A nanobody against a PAAR repeat-containing protein

The target was a PAAR repeat-containing protein from Actinomycetota.

Target sequence: MSTLVKPGTRYKSTVCDTEVIIVKPASAAIDLRCGGHPVVQVGEEAPAGLTLDPAFSAGTPLGKRFADPESGLELLATKAGAGSLSIGDVPLPLKDAKPLPSSD

Starting nanobody, numbered sequentially rather than by an antibody scheme: QVQLVESGGGLVQAGGSLRLSCAASGFSDSNYHVYWYRQAPGKEREWVAAIISDLNLIEYADSVKGRFTISRDNAKNTVYLQMNSLKPEDTAVYYCYVVKGGHYWGQGTQVTVSA

Predicted complex (target, then binder):
């Protein structure tokens, strides 16, 4: 399920403690997930009975940014959690600076 | 009773500068996030700059990075956009967009950059 995530808005995982804030808005609706399940806006009720998908359990480290260059989305993890972030089934990569001059 | 008042737009020649202001009132405190957007004729509204107050985070769109600077004065509840080295393609209506629980748009201020 795709939704237009709102700038400056906080979203939470439904299956772990991960929370994020939208720093740079996406240009279109996206299917933002954590732990294999769509995130919900902080303050909204999460569906009951969901469990962390092992395929999306690499974790979300606190204070890291994640970016999707195709949509322009960038977010920052404001709480760490066991689930990993994705757009649909595609992992959302950490934002590293542009190609680094070192080992790439 | 939330109000956003944008000001500082105008006509300027390419290479010039303008400083936009977004004065916010009616919020319970100064912990609100501000985005500047712009919309050129015939185009979609696009994000330009952001300040996320409680994280002290400032970000810019690539098209303005190095030329525009966002800042705030908490005592005045005002966020500024300093626009330097202006180009004709910066011509647009500039909107203040505030996030605090809800989402609020200002009325817009026109910036016109002549060649």
């Amino acid at each position: 399920m795709s939704t237009l995530v709102k700038p400056g808005t906080r979203y939470k995982s439904t299956v772990c403690d991960t929370e994020v804030i939208i720093v740079k808005p996406a240009s279109a609706a996206i299917d933002l997930r954590c732990g294999g399940h769509p995130v919900v806006q902080v303050g909204e009720e999460a569906p009951a009975g969901l469990t962390l998908d092992p395929a999306f359990s690499a974790g979300t480290p606190l204070g890291k940014r994640f970016a999707d260059p195709e949509s322009g989305l960038e977010l920052l993890a404001t709480k760490a959690g066991a689930g990993s972030l994705s757009i649909g089934d595609v992992p959302l990569p950490l934002k590293d600076a542009k190609p680094l001059p070192s080992s790439d | 009773q939330v109000q956003l008042v944008e000001s500082g737009g105008g006509l300027v020649q390419a290479g010039g500068s303008l400083r936009l202001s977004c004065a916010a009132s009616g919020f319970s405190d100064s912990n609100y996030h501000v985005y500047w957007y712009r919309q050129a004729p015939g185009k979609e509204r696009e994000w330009v700059a952001a300040i996320i107050s409680d994280l002290n985070l400032i970000e810019y769109a690539d098209s303005v990075k190095g030329r525009f600077t966002i800042s705030r004065d908490n005592a005045k509840n005002t966020v500024y956009l300093q626009m330097n080295s202006l180009k004709p393609e910066d011509t647009a209506v500039y909107y203040c967009y505030v996030v605090k629980g809800g989402h609020y748009w200002g009325q817009g201020t026109q910036v016109t950059v002549s060649a």

Every structure and every effect on binding described here came from computation, and none was measured.

The first variant combined Asp54Leu, Leu55Glu and Leu57Ile in the binder's CDR2, and the modelled interface was essentially unchanged. Position 54 traded a salt bridge with target Arg10 for packing on target Ile21, a contact that position 55 gave up. Ile57 settled against target Arg65, which the leucine had only grazed. Gains and losses may have cancelled, and the starting design stayed.

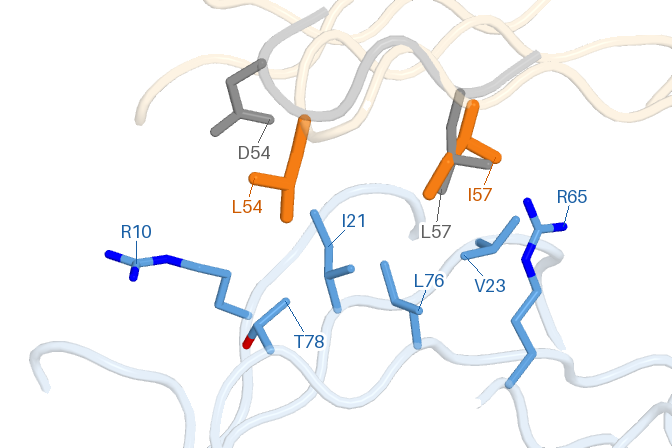
Leu57Ile and Asp54Leu near target Arg10, Ile21 and Arg65, with old side chains in gray, new ones in orange and target residues in blue. Here and below, any dashes link polar atoms that lie close in one sampled model; some don't hold up in repeat predictions, and the text doesn't count them.

Next came Tyr35Glu in CDR1, with Asp54Leu and Leu55Ala. This was computed to be strongly unfavorable, and no reliable complex emerged. The binder's Tyr35 had lain against target Pro7, Gly8 and Val23 and hydrogen-bonded to the backbone of Gly8, Ile22 and Val23. Glutamate would put a charge on that largely nonpolar surface without the ring to cover it, a plausible cause of the loss.

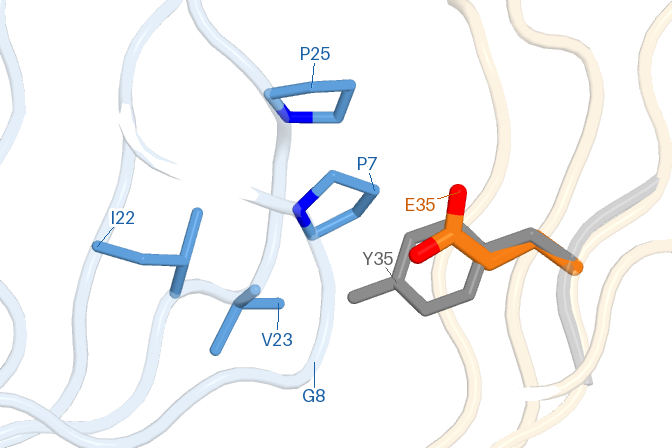
Tyr35Glu, overlaid on the earlier pose, with target Pro7, Gly8, Ile22 and Val23.

With Tyr35Asp and Leu55Ile, the modelled interface deteriorated sharply, again leaving the binder's placement uncertain. Isoleucine kept the hydrophobic character with which Leu55 had met target Ile21. Suspicion therefore fell on the aspartate, which is charged and probably too short to reach the tyrosine's backbone partners.

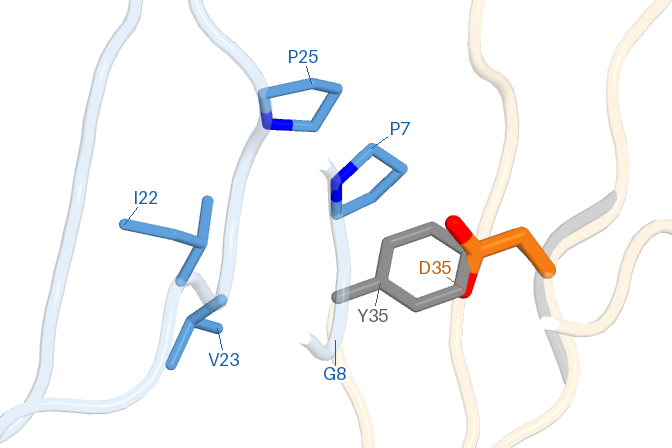
Tyr35Asp, overlaid on the earlier pose, with target Pro7, Gly8, Ile22 and Val23.

Asp54Thr and Leu57Glu, joined by Val99Leu in CDR3, were computed to be highly unfavorable. Threonine could not keep the salt bridge to target Arg10, and leucine added bulk where Val99 had rested on target Gly8. A glycine allows close approach, so a longer neighbor might have held the chains apart, but without a dependable structure the cause stayed open.

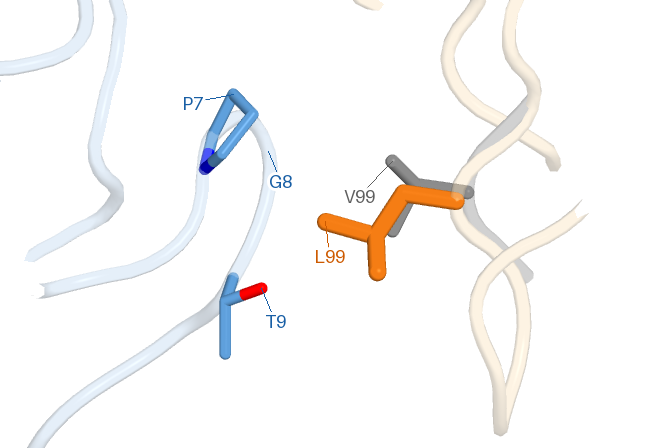
Val99Leu, overlaid on the earlier pose, with target Pro7, Gly8 and Thr9.

The variant bearing Leu55Trp, Tyr97Phe and Val99Arg also showed a large deterioration of the modelled interface, with no trustworthy pose. The original residues had packed on target Ile21, Pro7 and Gly8, respectively. Phenylalanine removed only a hydroxyl, whereas tryptophan and arginine were much larger than the residues they replaced, so crowding was one possible explanation.

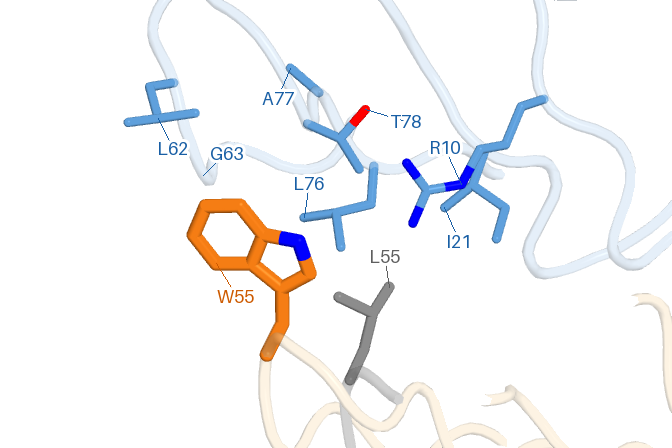
Leu55Trp with target Arg10, Ile21, Leu62 and Leu76.

Pairing Ile52Ser in CDR2 with His103Arg in CDR3 was computed to be very unfavorable, and the binder found no convincing position. Ile52 had covered target Val23, which a small polar serine would do poorly. His103 had leaned on target Lys6, where arginine would bring like charges together. Either could have been responsible.

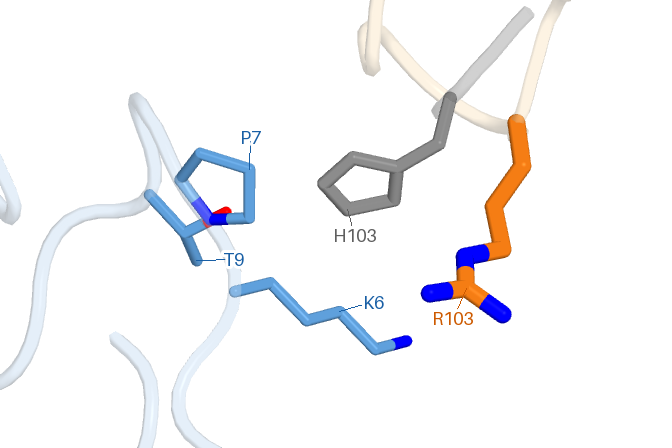
His103Arg, overlaid on the earlier pose, with target Lys6, Pro7 and Thr9.

When Ser28Thr, His33Asn and His103Tyr were combined, the modelled interface deteriorated, though less drastically. Position 28 in CDR1 made no lasting contact either way. Nearby, Asn33 exchanged the histidine's packing on target Gly8 for a hydrogen bond to its backbone. Tyr103 stayed on target Lys6 and added a hydrogen bond to target Thr9. The new bonds perhaps failed to repay the lost packing, and the starting design remained the best so far.

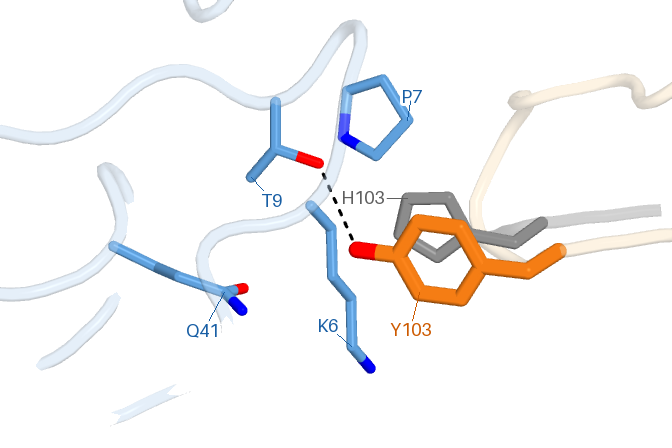
His103Tyr with target Lys6, Pro7, Thr9 and Gln41.

The following variant carried Ile52Leu, Leu57Ile and, in CDR3, Tyr97Ile. The modelled interface improved, and this became the best design so far. Ile57 packed on target Val23 and Arg65, where leucine had made only glancing contact. Leu52 left Val23 and merely brushed target Ile21 and Ile22, while Ile97 lost the tyrosine's contact with target Pro7.

Elsewhere, the binder's His103 now packed on Pro7 and hydrogen-bonded to its backbone. Its Glu59 gained a salt bridge with target Lys95, and its Asp54 lost the one with target Arg10. The benefit may have come from this resettling as a whole, and no single replacement could be credited.

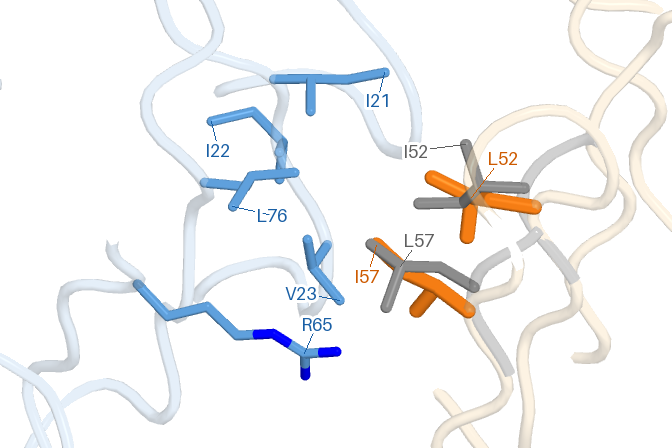
Leu57Ile and Ile52Leu with target Ile21, Ile22, Val23 and Arg65.

On that new background, Tyr35Ile with His103Asp was computed to be severely unfavorable and gave no credible complex. Isoleucine is hydrophobic but has neither the tyrosine's flat ring nor its hydroxyl. Aspartate might seem a match for target Lys6, yet it offered little surface to replace the histidine's packing on Lys6 and Pro7.

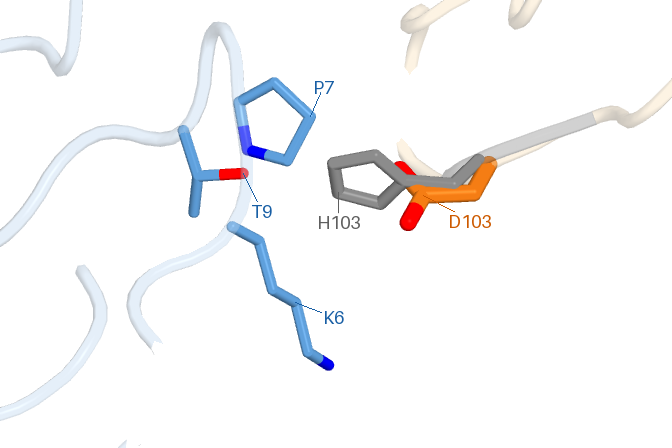
His103Asp, overlaid on the earlier pose, with target Lys6, Pro7 and Thr9.

Tyr35Leu, Asp54Pro and Ile57Gly together made the modelled interface deteriorate greatly. The binder adopted a different pose, with Leu35 on target Ile21 and the tyrosine's backbone hydrogen bonds gone. Pro54 only skimmed target Leu62, and Gly57 had no side chain to place against target Val23 and Arg65. The lost contacts had probably helped fix the binder's orientation.

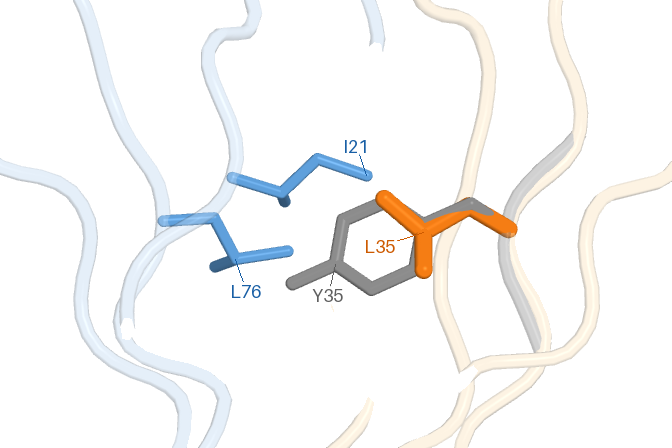
Tyr35Leu, with the earlier binder overlaid on the variant's pose, beside target Ile21 and Leu76.

His33Asn and His103Tyr then returned without the replacement at position 28, and were computed to be unfavorable. Tyr103 reproduced the histidine's contacts, including its hydrogen bond to target Thr9. Asn33 again bonded to the backbone of target Gly8 but gave up packing on Gly8 and Ile21, and the salt bridge from binder Glu59 to target Lys95 disappeared. That pointed toward position 33, although the two replacements were never tested apart.

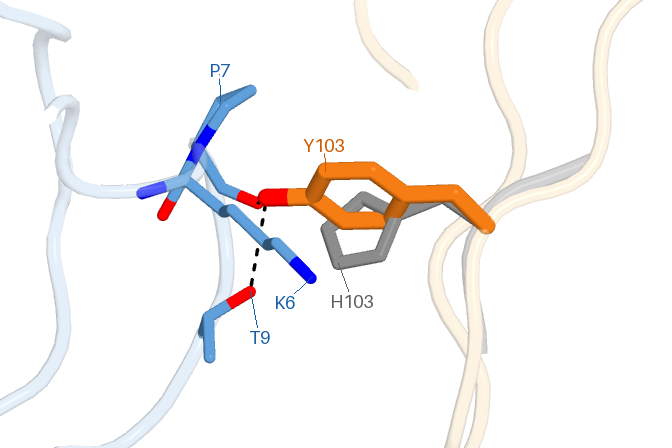
His103Tyr with target Lys6, Pro7 and Thr9.

After Leu55Phe and Ile57Thr, the modelled interface deteriorated markedly. Phe55 left target Ile21 for target Leu62, Gly63 and Leu76, while Thr57 held target Val23 but lost Arg65. The binder's Asp54 regained its salt bridge with target Arg10, but its His103 stopped packing on target Pro7. The larger ring may have drawn the binder toward a neighboring patch at the expense of the original fit.

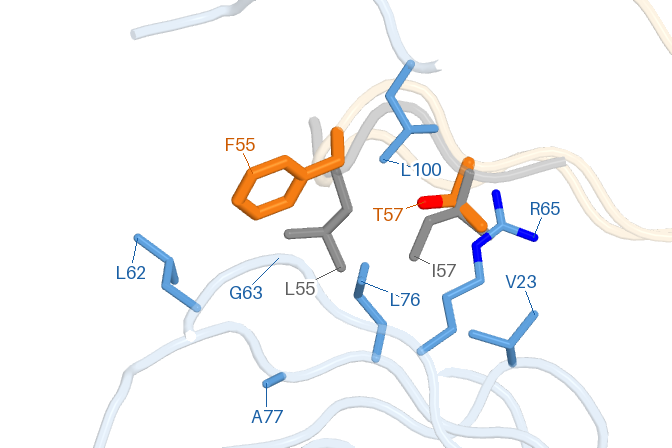
Leu55Phe and Ile57Thr, with the earlier binder overlaid on the variant's pose, near target Val23, Leu62, Arg65 and Leu76.

A variant with His33Asp, Ser53Arg and His103Asp was computed to be deeply unfavorable, with no well-defined complex. Ser53 in CDR2 had made no persistent contact. The histidines had covered target Gly8 and Ile21 at position 33, and Lys6 and Pro7 at position 103. Short, charged aspartates would be costly to bury there, which may explain the result.

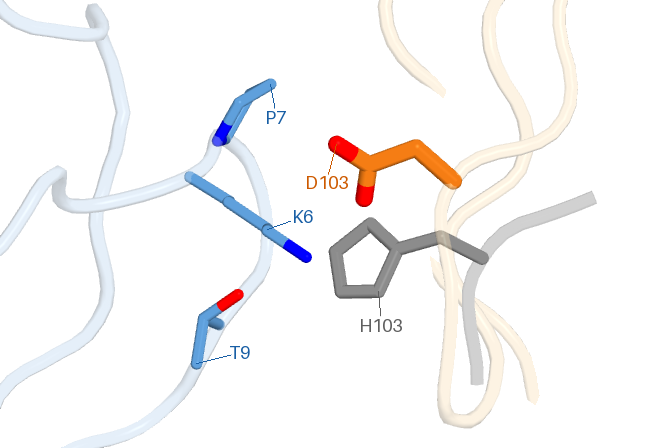
His103Asp with target Lys6, Pro7 and Thr9.

Tyr35Trp with Leu52Ile brought another steep deterioration of the modelled interface and no dependable placement. Leu52 had only lightly touched the target, and isoleucine there had been compatible with the starting pose, so tryptophan was the likelier cause. Though aromatic, it is wider than tyrosine and has no hydroxyl to offer the target backbone.

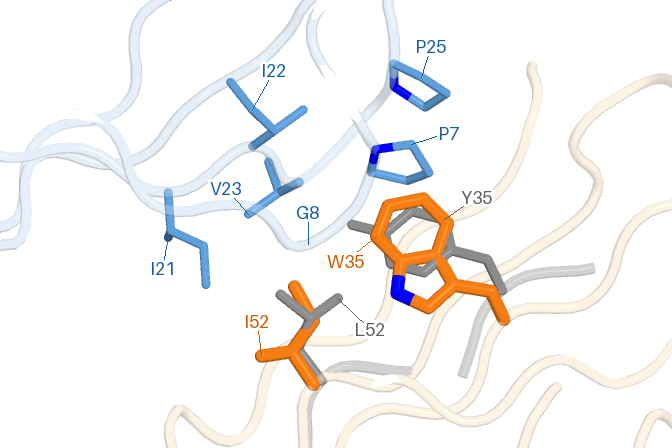
Tyr35Trp and Leu52Ile with target Pro7, Gly8, Ile21, Ile22 and Val23.

Tyr35Asn, Val99Met and His103Phe were likewise computed to be strongly unfavorable, leaving the pose unresolved. Asparagine can hydrogen-bond but lacks the tyrosine's reach and broad face. Methionine lengthened the side chain over target Gly8, and phenylalanine removed the polar contacts at position 103, so the blame could not be assigned.

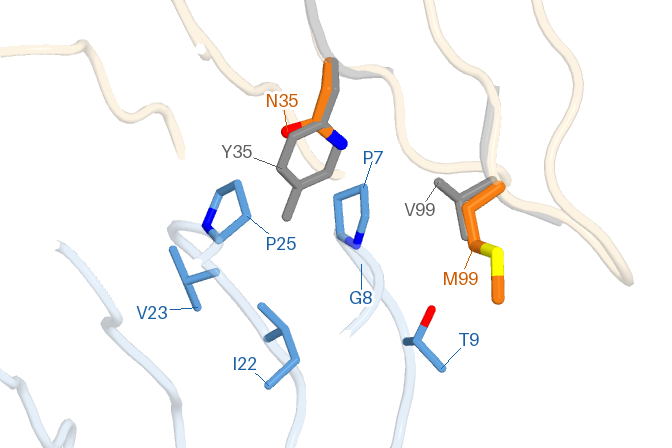
Tyr35Asn and Val99Met, overlaid on the earlier pose, with target Pro7, Gly8, Ile22 and Val23.

With Asp54Ile and His103Leu, the modelled interface improved, and both replacements were carried forward. Leu103 kept the packing on target Lys6 and Pro7 without the histidine's hydrogen bonds, suggesting that a nonpolar fit sufficed. Asp54 had been only loosely near target Arg10, and Ile54 instead grazed target Ile21, Leu76 and Thr78, while binder Leu55 lost its contact with Ile21. Removing a poorly paired charge may have helped, but the contacts did not clearly explain the gain.

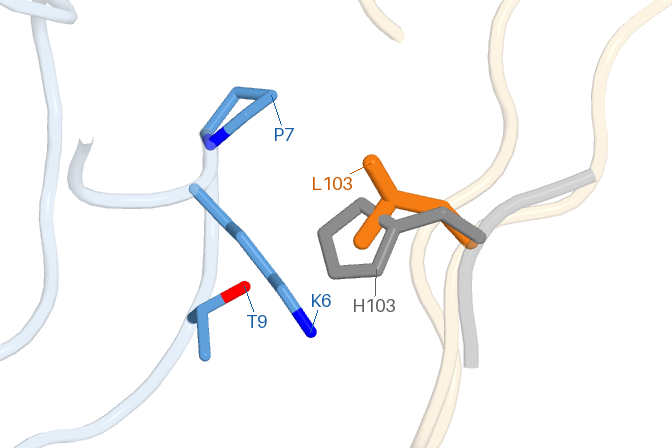
His103Leu with target Lys6, Pro7 and Thr9.

That variant was the best overall, carrying Ile52Leu, Asp54Ile, Leu57Ile, Tyr97Ile and His103Leu. Its modelled interface was much improved over the start, although the predicted complex was only moderately certain.

Final sequence: QVQLVESGGGLVQAGGSLRLSCAASGFSDSNYHVYWYRQAPGKEREWVAAILSILNIIEYADSVKGRFTISRDNAKNTVYLQMNSLKPEDTAVYYCIVVKGGLYWGQGTQVTVSA

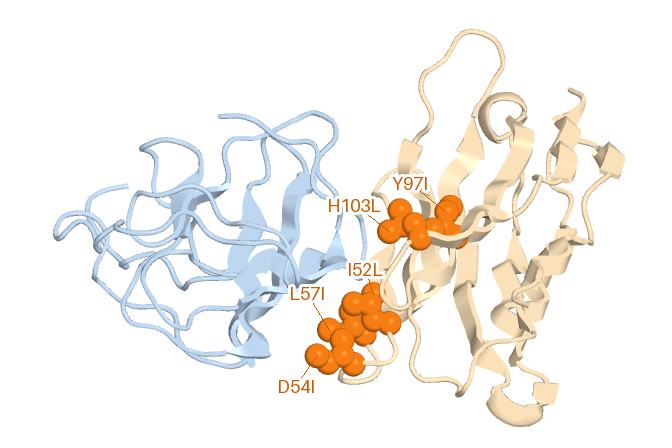
The whole final complex, with the target in pale blue, the binder in pale orange and side chains that differ from the start as orange spheres.

Above all, the predictions favored tyrosine at binder position 35, packing on target Pro7, Gly8 and Val23 while hydrogen-bonding to the backbone. Every variant that replaced it fared far worse, though each carried other replacements too. Around it, they favored histidine at 33 against target Gly8 and Ile21, a compact valine at 99 over Gly8, leucine at 103 against Lys6 and Pro7, and isoleucine at 57 against Arg65, with aliphatic residues at 52, 54 and 55.

The binder's framework Tyr37, on target Pro7, and Trp47, on target Lys24 and Pro25, added aromatic packing, while its Glu59 formed salt bridges with target Lys24, Arg65 and Lys95. None of these was varied, so their value was inferred from contacts alone. The predictions argued against charges at binder positions 33, 35 and 103, longer side chains at 99, large rings at 55, and giving up close packing for an extra hydrogen bond.